Student: The target is a tail protein from a candidate division WS5 bacterium, possibly just one domain: MGFSDKIYKADIDFATSGDQEIIAAPSAGRIVIDFILVFPEGATTLQLLDGSTDYGGQYALDAKQPFVLENTTRDYEGLISCTNEAAFQINSTAAVQVSGFVKYRILDTF

The starting minibinder is: GLEDFIAALQAYAAETGNERAQDILDRLIDALQAGQPEDPDEVQDIVIDFLRDLVDQEEDDNNNDDDMIEIDRAMVFIAQAFQQFVKDYES

Modelled complex:
Amino acid sequence: MGFSDKIYKADIDFATSGDQEIIAAPSAGRIVIDFILVFPEGATTLQLLDGSTDYGGQYALDAKQPFVLENTTRDYEGLISCTNEAAFQINSTAAVQVSGFVKYRILDTF
Amino acid sequence: GLEDFIAALQAYAAETGNERAQDILDRLIDALQAGQPEDPDEVQDIVIDFLRDLVDQEEDDNNNDDDMIEIDRAMVFIAQAFQQFVKDYES
């Protein structure tokens, strides 16, 4: 059974440290992340963010170590279900290039 | 090196039962062979550009659920094979 909602993509493309907005806060609804794939050019630690709030643990990556999370069970609530009208951000501890993408849906508010 | 990375992609393409996944691996192999990258930065650029284009096409395509699952799994494998290429190159 697939998802009935449209699947969107957002690029990941930053080279500074700190909180990086990946998906802007939707005007209505909530972001649900289904797939993340990134390639850091240098070592960094990534923290996924529901708005500005830490979601889950930190991921320490070596240079050129890909990071992937996949919604393998196809849970309707995805890997990350952001709170209503919150942006999806990633914090990076190092000022290194991080490239990739996420796949996401916008679901109705809860 | 690159030949080992391509061989891993070819093996995955030969073992998957999904035609969409096979096409994806074959297209990436073609891009790598055409680009003839030499170092991990060049390989990474080709892989990232390919995957971004693939996902953009996926938004426009009417893929069924089984194809979408196998596309994601192929992308995970590509990332894992790239990681192995980097480790081998640095050793």

Where does it sit?

Tutor: Its third and fourth helices lie across target strands bearing Phe35, Phe39 and Phe101, bordered by charged residues and loops. All structures and binding effects here are computed, not measured.

Student: The first round changes binder Asp72 to Lys and Ala79 to Ile. Asp72 pairs with target Arg74 and Lys103; Ala79 touches target Pro66. Is this variant a stronger binder?

Tutor: No, it is predicted to be far weaker, with no reliable pose. Lysine may repel those positive neighbours, or isoleucine may crowd Pro66.

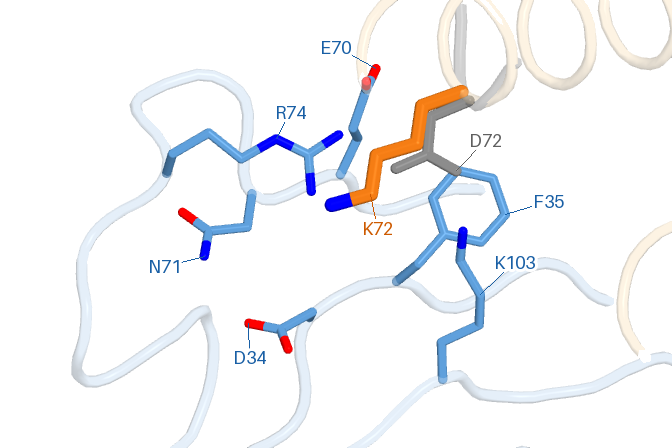
Binder Asp72 to Lys, overlaid on the earlier pose near target Arg74 and Lys103, with the old side chain gray, the new orange and target residues blue. In every panel, a dashed line is a polar contact in that particular model; the text counts only contacts that most of the models share.

Student: Binder Val76 touches target Phe35 and Val68; binder Phe82 touches target Phe39 and Lys64. Would Val76 to Tyr with Phe82 to Ile be a gain or a loss?

Tutor: A large predicted loss, and the placement becomes uncertain. Tyrosine may be too bulky, or the ring at 82 may be missed.

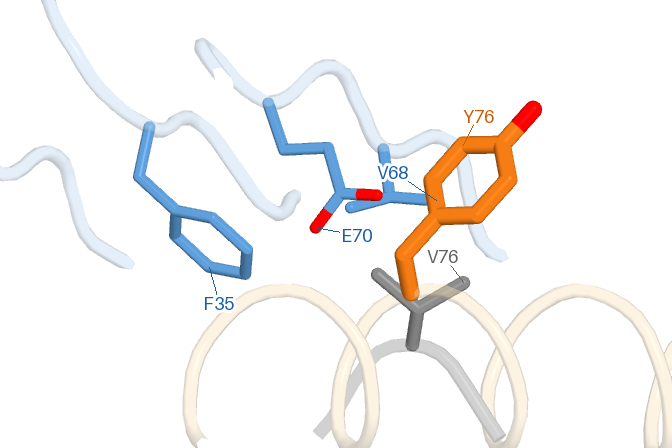
Binder Val76 to Tyr, beside target Phe35, Val68 and Glu70.

Student: Binder Glu58 pairs with target Lys103, and binder Met75 lies against target Phe35 and Phe101. Would Glu58 to Pro with Met75 to Leu be a step backward?

Tutor: More like standing still, by prediction. Proline loses the salt bridge, while leucine, also hydrophobic, reaches both rings. The starting design remains our template.

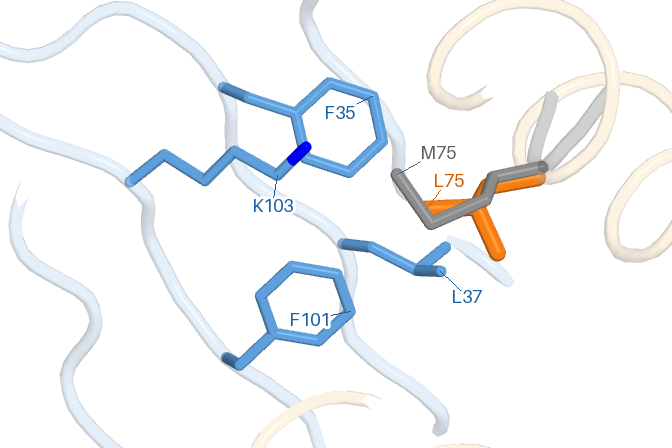
Binder Met75 to Leu, beside target Phe35 and Phe101.

Student: Binder Arg52 hydrogen-bonds to target Ile12's backbone, and binder Gln83 touches target Pro66. Should Arg52 to Lys with Gln83 to Trp keep, gain or lose binding?

Tutor: It is expected to gain, and becomes the template. Lysine keeps the hydrogen bond and adds target Gly100; tryptophan spreads across target Lys64, Gln65 and Pro66. Broader packing may help, though neither substitution is tested alone.

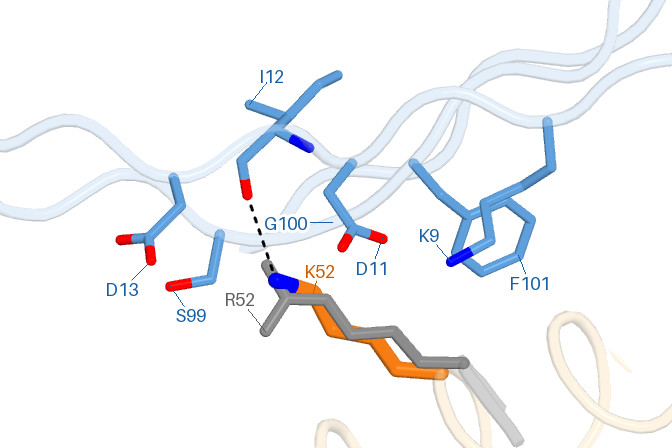
Binder Arg52 to Lys, near target Ile12 and Gly100.

Student: Binder Leu51 rests on target Phe39; binder Asp72 touches target Phe35 and pairs with Lys103. Do Leu51 to Lys and Asp72 to Asn strengthen binding?

Tutor: No, predicted binding is much weaker. Asn72 hydrogen-bonds to Lys103, while Lys51 lies among target Leu37, Phe39 and Phe101, where burying a charge is probably costly.

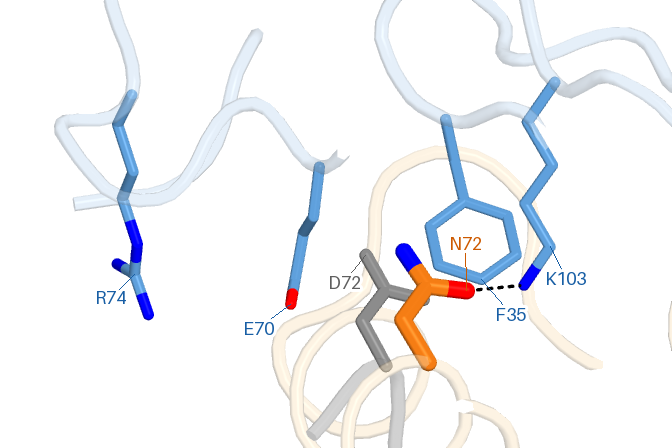
Binder Asp72 to Asn, near target Phe35 and Lys103.

Student: Binder Gln44 and Phe82 both touch target Phe39. Gain or loss for Gln44 to Arg with Phe82 to Arg?

Tutor: A heavy loss in the model. Both arginines form salt bridges with target Glu41 but leave Phe39. The ion pairs apparently cannot replace that packing.

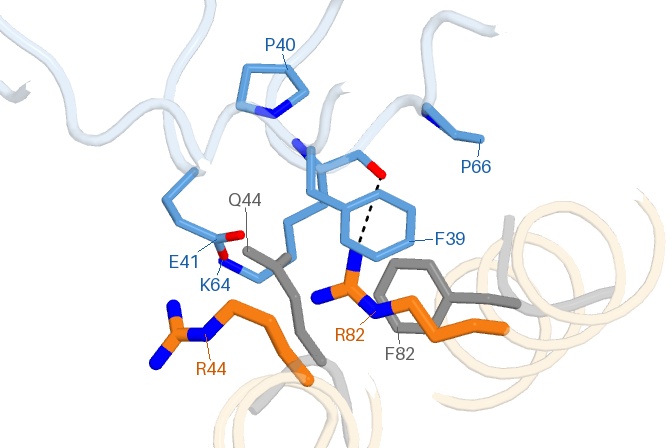
Binder Gln44 to Arg and Phe82 to Arg, near target Phe39 and Glu41.

Student: Binder Asp56 pairs with target Lys9, and binder Ala79 touches target Pro66. Would Asp56 to Asn with Ala79 to Asn set us back?

Tutor: Yes, predicted binding worsens sharply. Asn56 has no lasting contact, and Asn79 presses against target Leu37, Phe39, Pro66 and Val68. A polar amide probably suits that greasy hollow poorly.

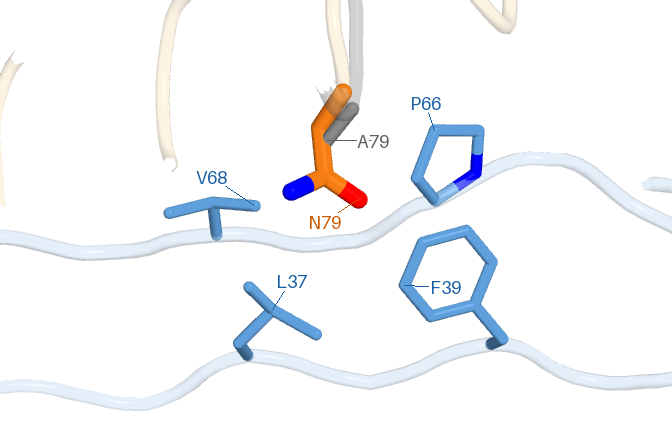
Binder Ala79 to Asn, among target Leu37, Phe39, Pro66 and Val68.

Student: Binder Glu38 makes no regular target contact, and Leu51 rests on target Phe39. What is expected of Glu38 to Thr with Leu51 to Ile?

Tutor: Binding likely holds, and the template stays. Thr38 remains free, while Ile51 reaches the same residues as Lys51, but uncharged. The Asp56 bridge to target Lys9 disappears as binder Glu58 takes it up, which hints that Asn79 is the previous round's main problem.

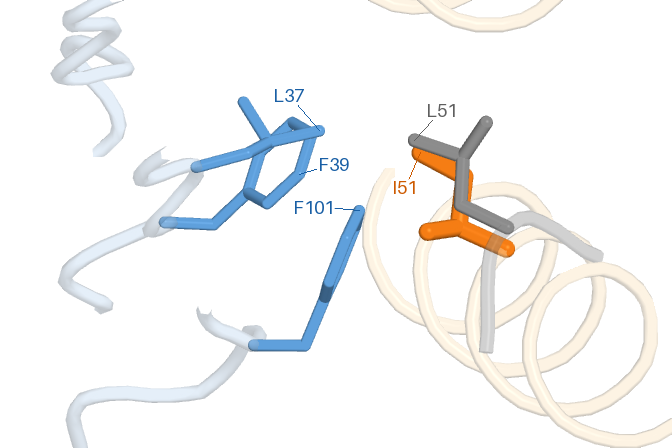
Binder Leu51 to Ile, beside target Leu37, Phe39 and Phe101.

Student: Binder Gln44 touches target Phe39; binder Val76 touches target Phe35, Val68 and Glu70. Do Gln44 to Met and Val76 to Thr make a stronger binder?

Tutor: Yes, stronger by prediction, and this becomes the template. Methionine lies along target Phe39, Glu41 and Lys64. Threonine, about valine's size, keeps Val68 and hydrogen-bonds to Glu70. Either could explain the gain.

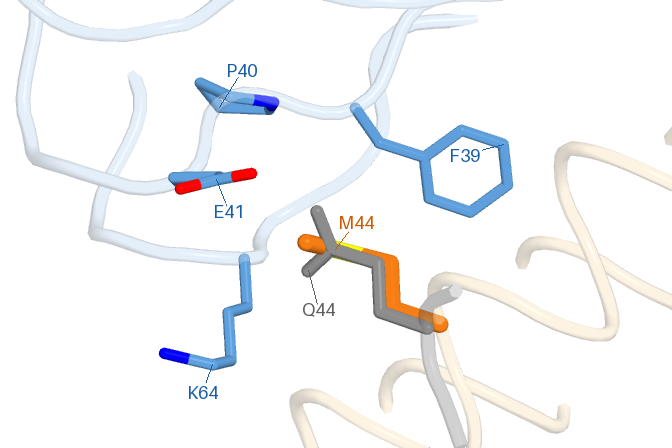
Binder Gln44 to Met, beside target Phe39, Glu41 and Lys64.

Student: Binder Asp60 has no stable target contact; binder Asp65 meets target Met1, Gly2 and Arg74. Gain or loss for Asp60 to Asn with Asp65 to Gly?

Tutor: Neither, the model says. Asn60 stays free, and Gly65's backbone hydrogen-bonds to Arg74. Binder Asp66 takes over the salt bridge to Arg74, perhaps compensating.

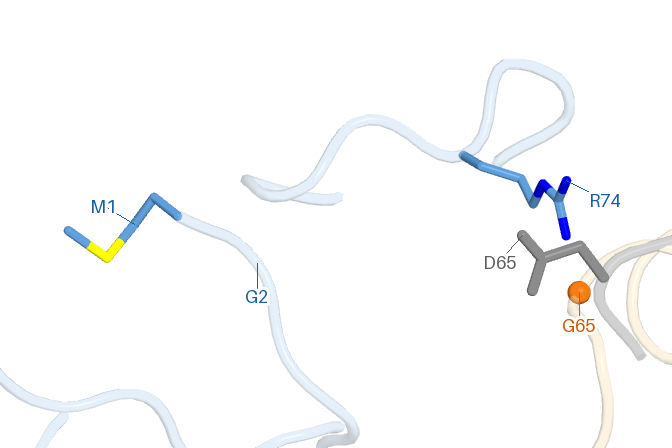
Binder Asp65 to Gly, near target Met1, Gly2 and Arg74.

Student: Binder Asp45 sits near the like-charged target Glu41, and binder Met68 touches target Met1 and Ile7. Would Asp45 to Arg with Met68 to Asp be a step backward?

Tutor: No, predicted binding stands still. Arg45 pairs with Glu41, while Asp68 trades its packing for a backbone hydrogen bond to target Arg74. The effects may cancel, or both be small.

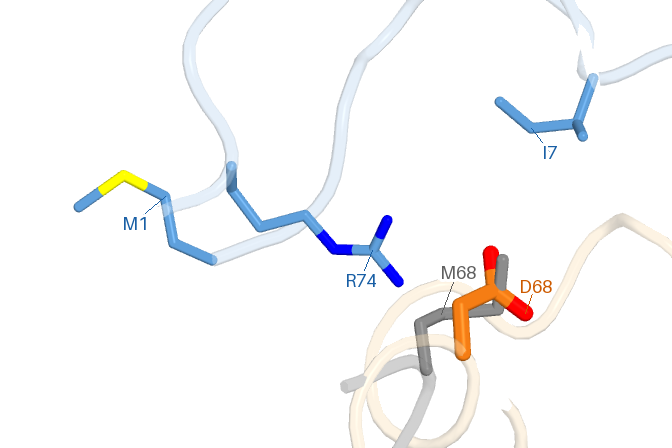
Binder Met68 to Asp, near target Met1, Ile7 and Arg74.

Student: Now Met68 to Asp comes with Ile69 to Arg; binder Ile69 leans on target Arg74. Is binding expected to hold, rise or fall?

Tutor: Likely to hold. Asp68 only grazes the target, and Arg69 still lies against Arg74. This edge seems tolerant, suggesting both effects in the previous round are small.

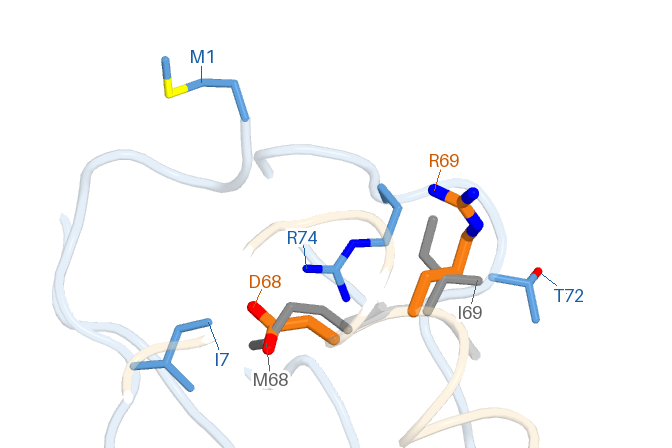
Binder Met68 to Asp and Ile69 to Arg, near target Ile7 and Arg74.

Student: Binder Asp39 lacks a consistent target contact, and binder Asp72 pairs with target Lys103. Do Asp39 to Thr and Asp72 to Asn strengthen binding?

Tutor: No, modelled binding is similar. Thr39 stays free; Asn72 keeps target Phe35 and hydrogen-bonds to Lys103. The charge seems optional, pointing to Lys51 for the fifth round's loss, although the template differs.

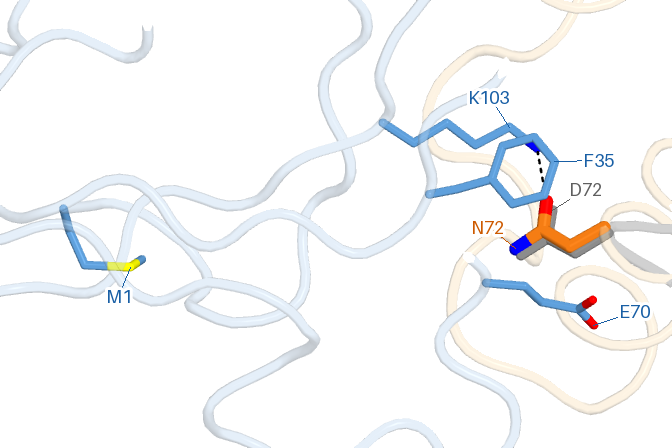
Binder Asp72 to Asn, beside target Phe35, Glu70 and Lys103.

Student: And Ile69 to Arg with Asp72 to Asn, at the contacts with target Arg74 and Lys103: gain or loss?

Tutor: Neither is predicted. Arg69 only brushes the target around Thr72 and Arg74, while Asn72 again hydrogen-bonds to Lys103, which apparently suffices.

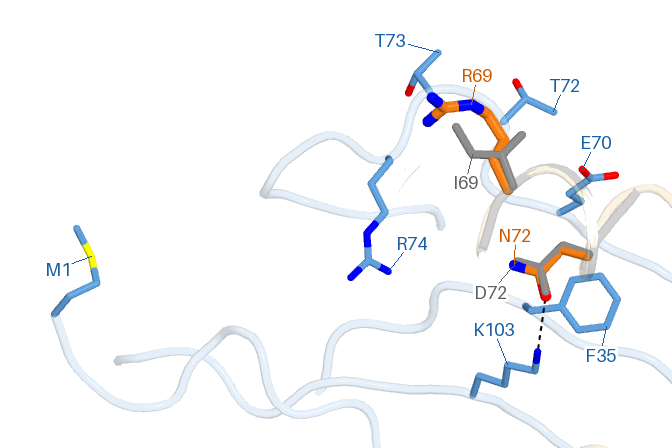
Binder Ile69 to Arg and Asp72 to Asn, near target Arg74 and Lys103.

Student: Binder Asp41 and Glu58 pair with target Lys64 and Lys103, respectively. Would Asp41 to Ser with Glu58 to Met set us back?

Tutor: No, computed binding hardly moves, though both new residues only skim those lysines. Such bridges may add little because water competes for the charges.

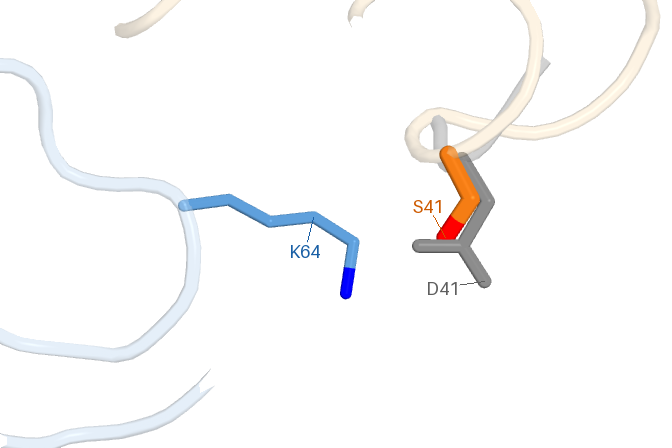
Binder Asp41 to Ser, near target Lys64.

Student: What is expected when Asp41 to Ser joins Met75 to Tyr, where the binder meets target Phe35 and Phe101?

Tutor: Binding likely stays level, so the template stands. Ser41 again makes scant contact, and tyrosine lies against both rings, suggesting room for varied hydrophobic shapes.

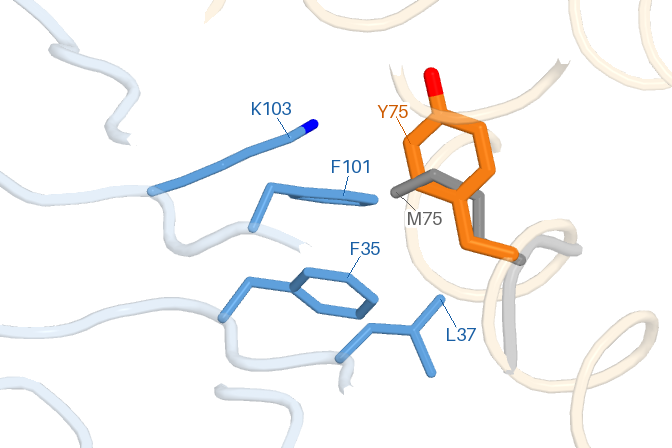
Binder Met75 to Tyr, beside target Phe35 and Phe101.

Student: Which design is best overall?

Tutor: The one carrying Gln44 to Met, Arg52 to Lys, Val76 to Thr and Gln83 to Trp. It has a confident modelled interface and is predicted to bind far better than the start: GLEDFIAALQAYAAETGNERAQDILDRLIDALQAGQPEDPDEVMDIVIDFLKDLVDQEEDDNNNDDDMIEIDRAMTFIAQAFWQFVKDYES

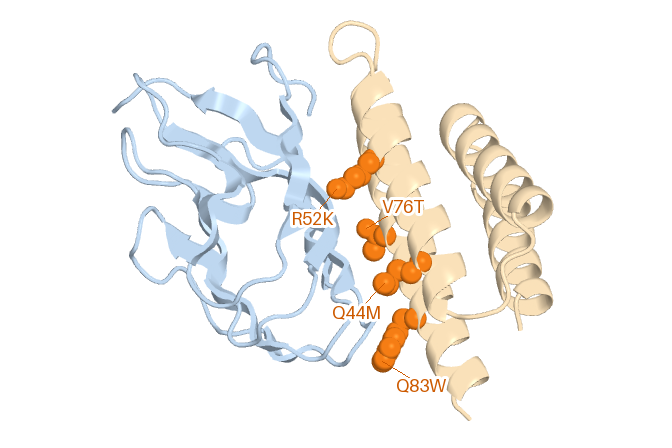
The final complex, with the target pale blue, the binder pale orange and the changed side chains as orange spheres.

Student: So what does this target want?

Tutor: The predictions favor hydrophobic cover for its aromatic residues: binder Met44, Val47, Ile48, Leu51 and Phe82 around target Phe39, and Met, Leu or Tyr at binder 75 against target Phe35 and Phe101. They favor small Ala79 and broad Trp83 by target Pro66, with Lys52 and Thr76 hydrogen-bonding to the target's Ile12 backbone and Glu70. Binder 72 takes Asp or Asn, and several peripheral salt bridges look dispensable.

Because the substitutions come in pairs, the warnings are inferences: avoid positive charge at binder 51 or 72, bulk at 76, larger residues at 79, and giving up packing at 44 and 82 for salt bridges.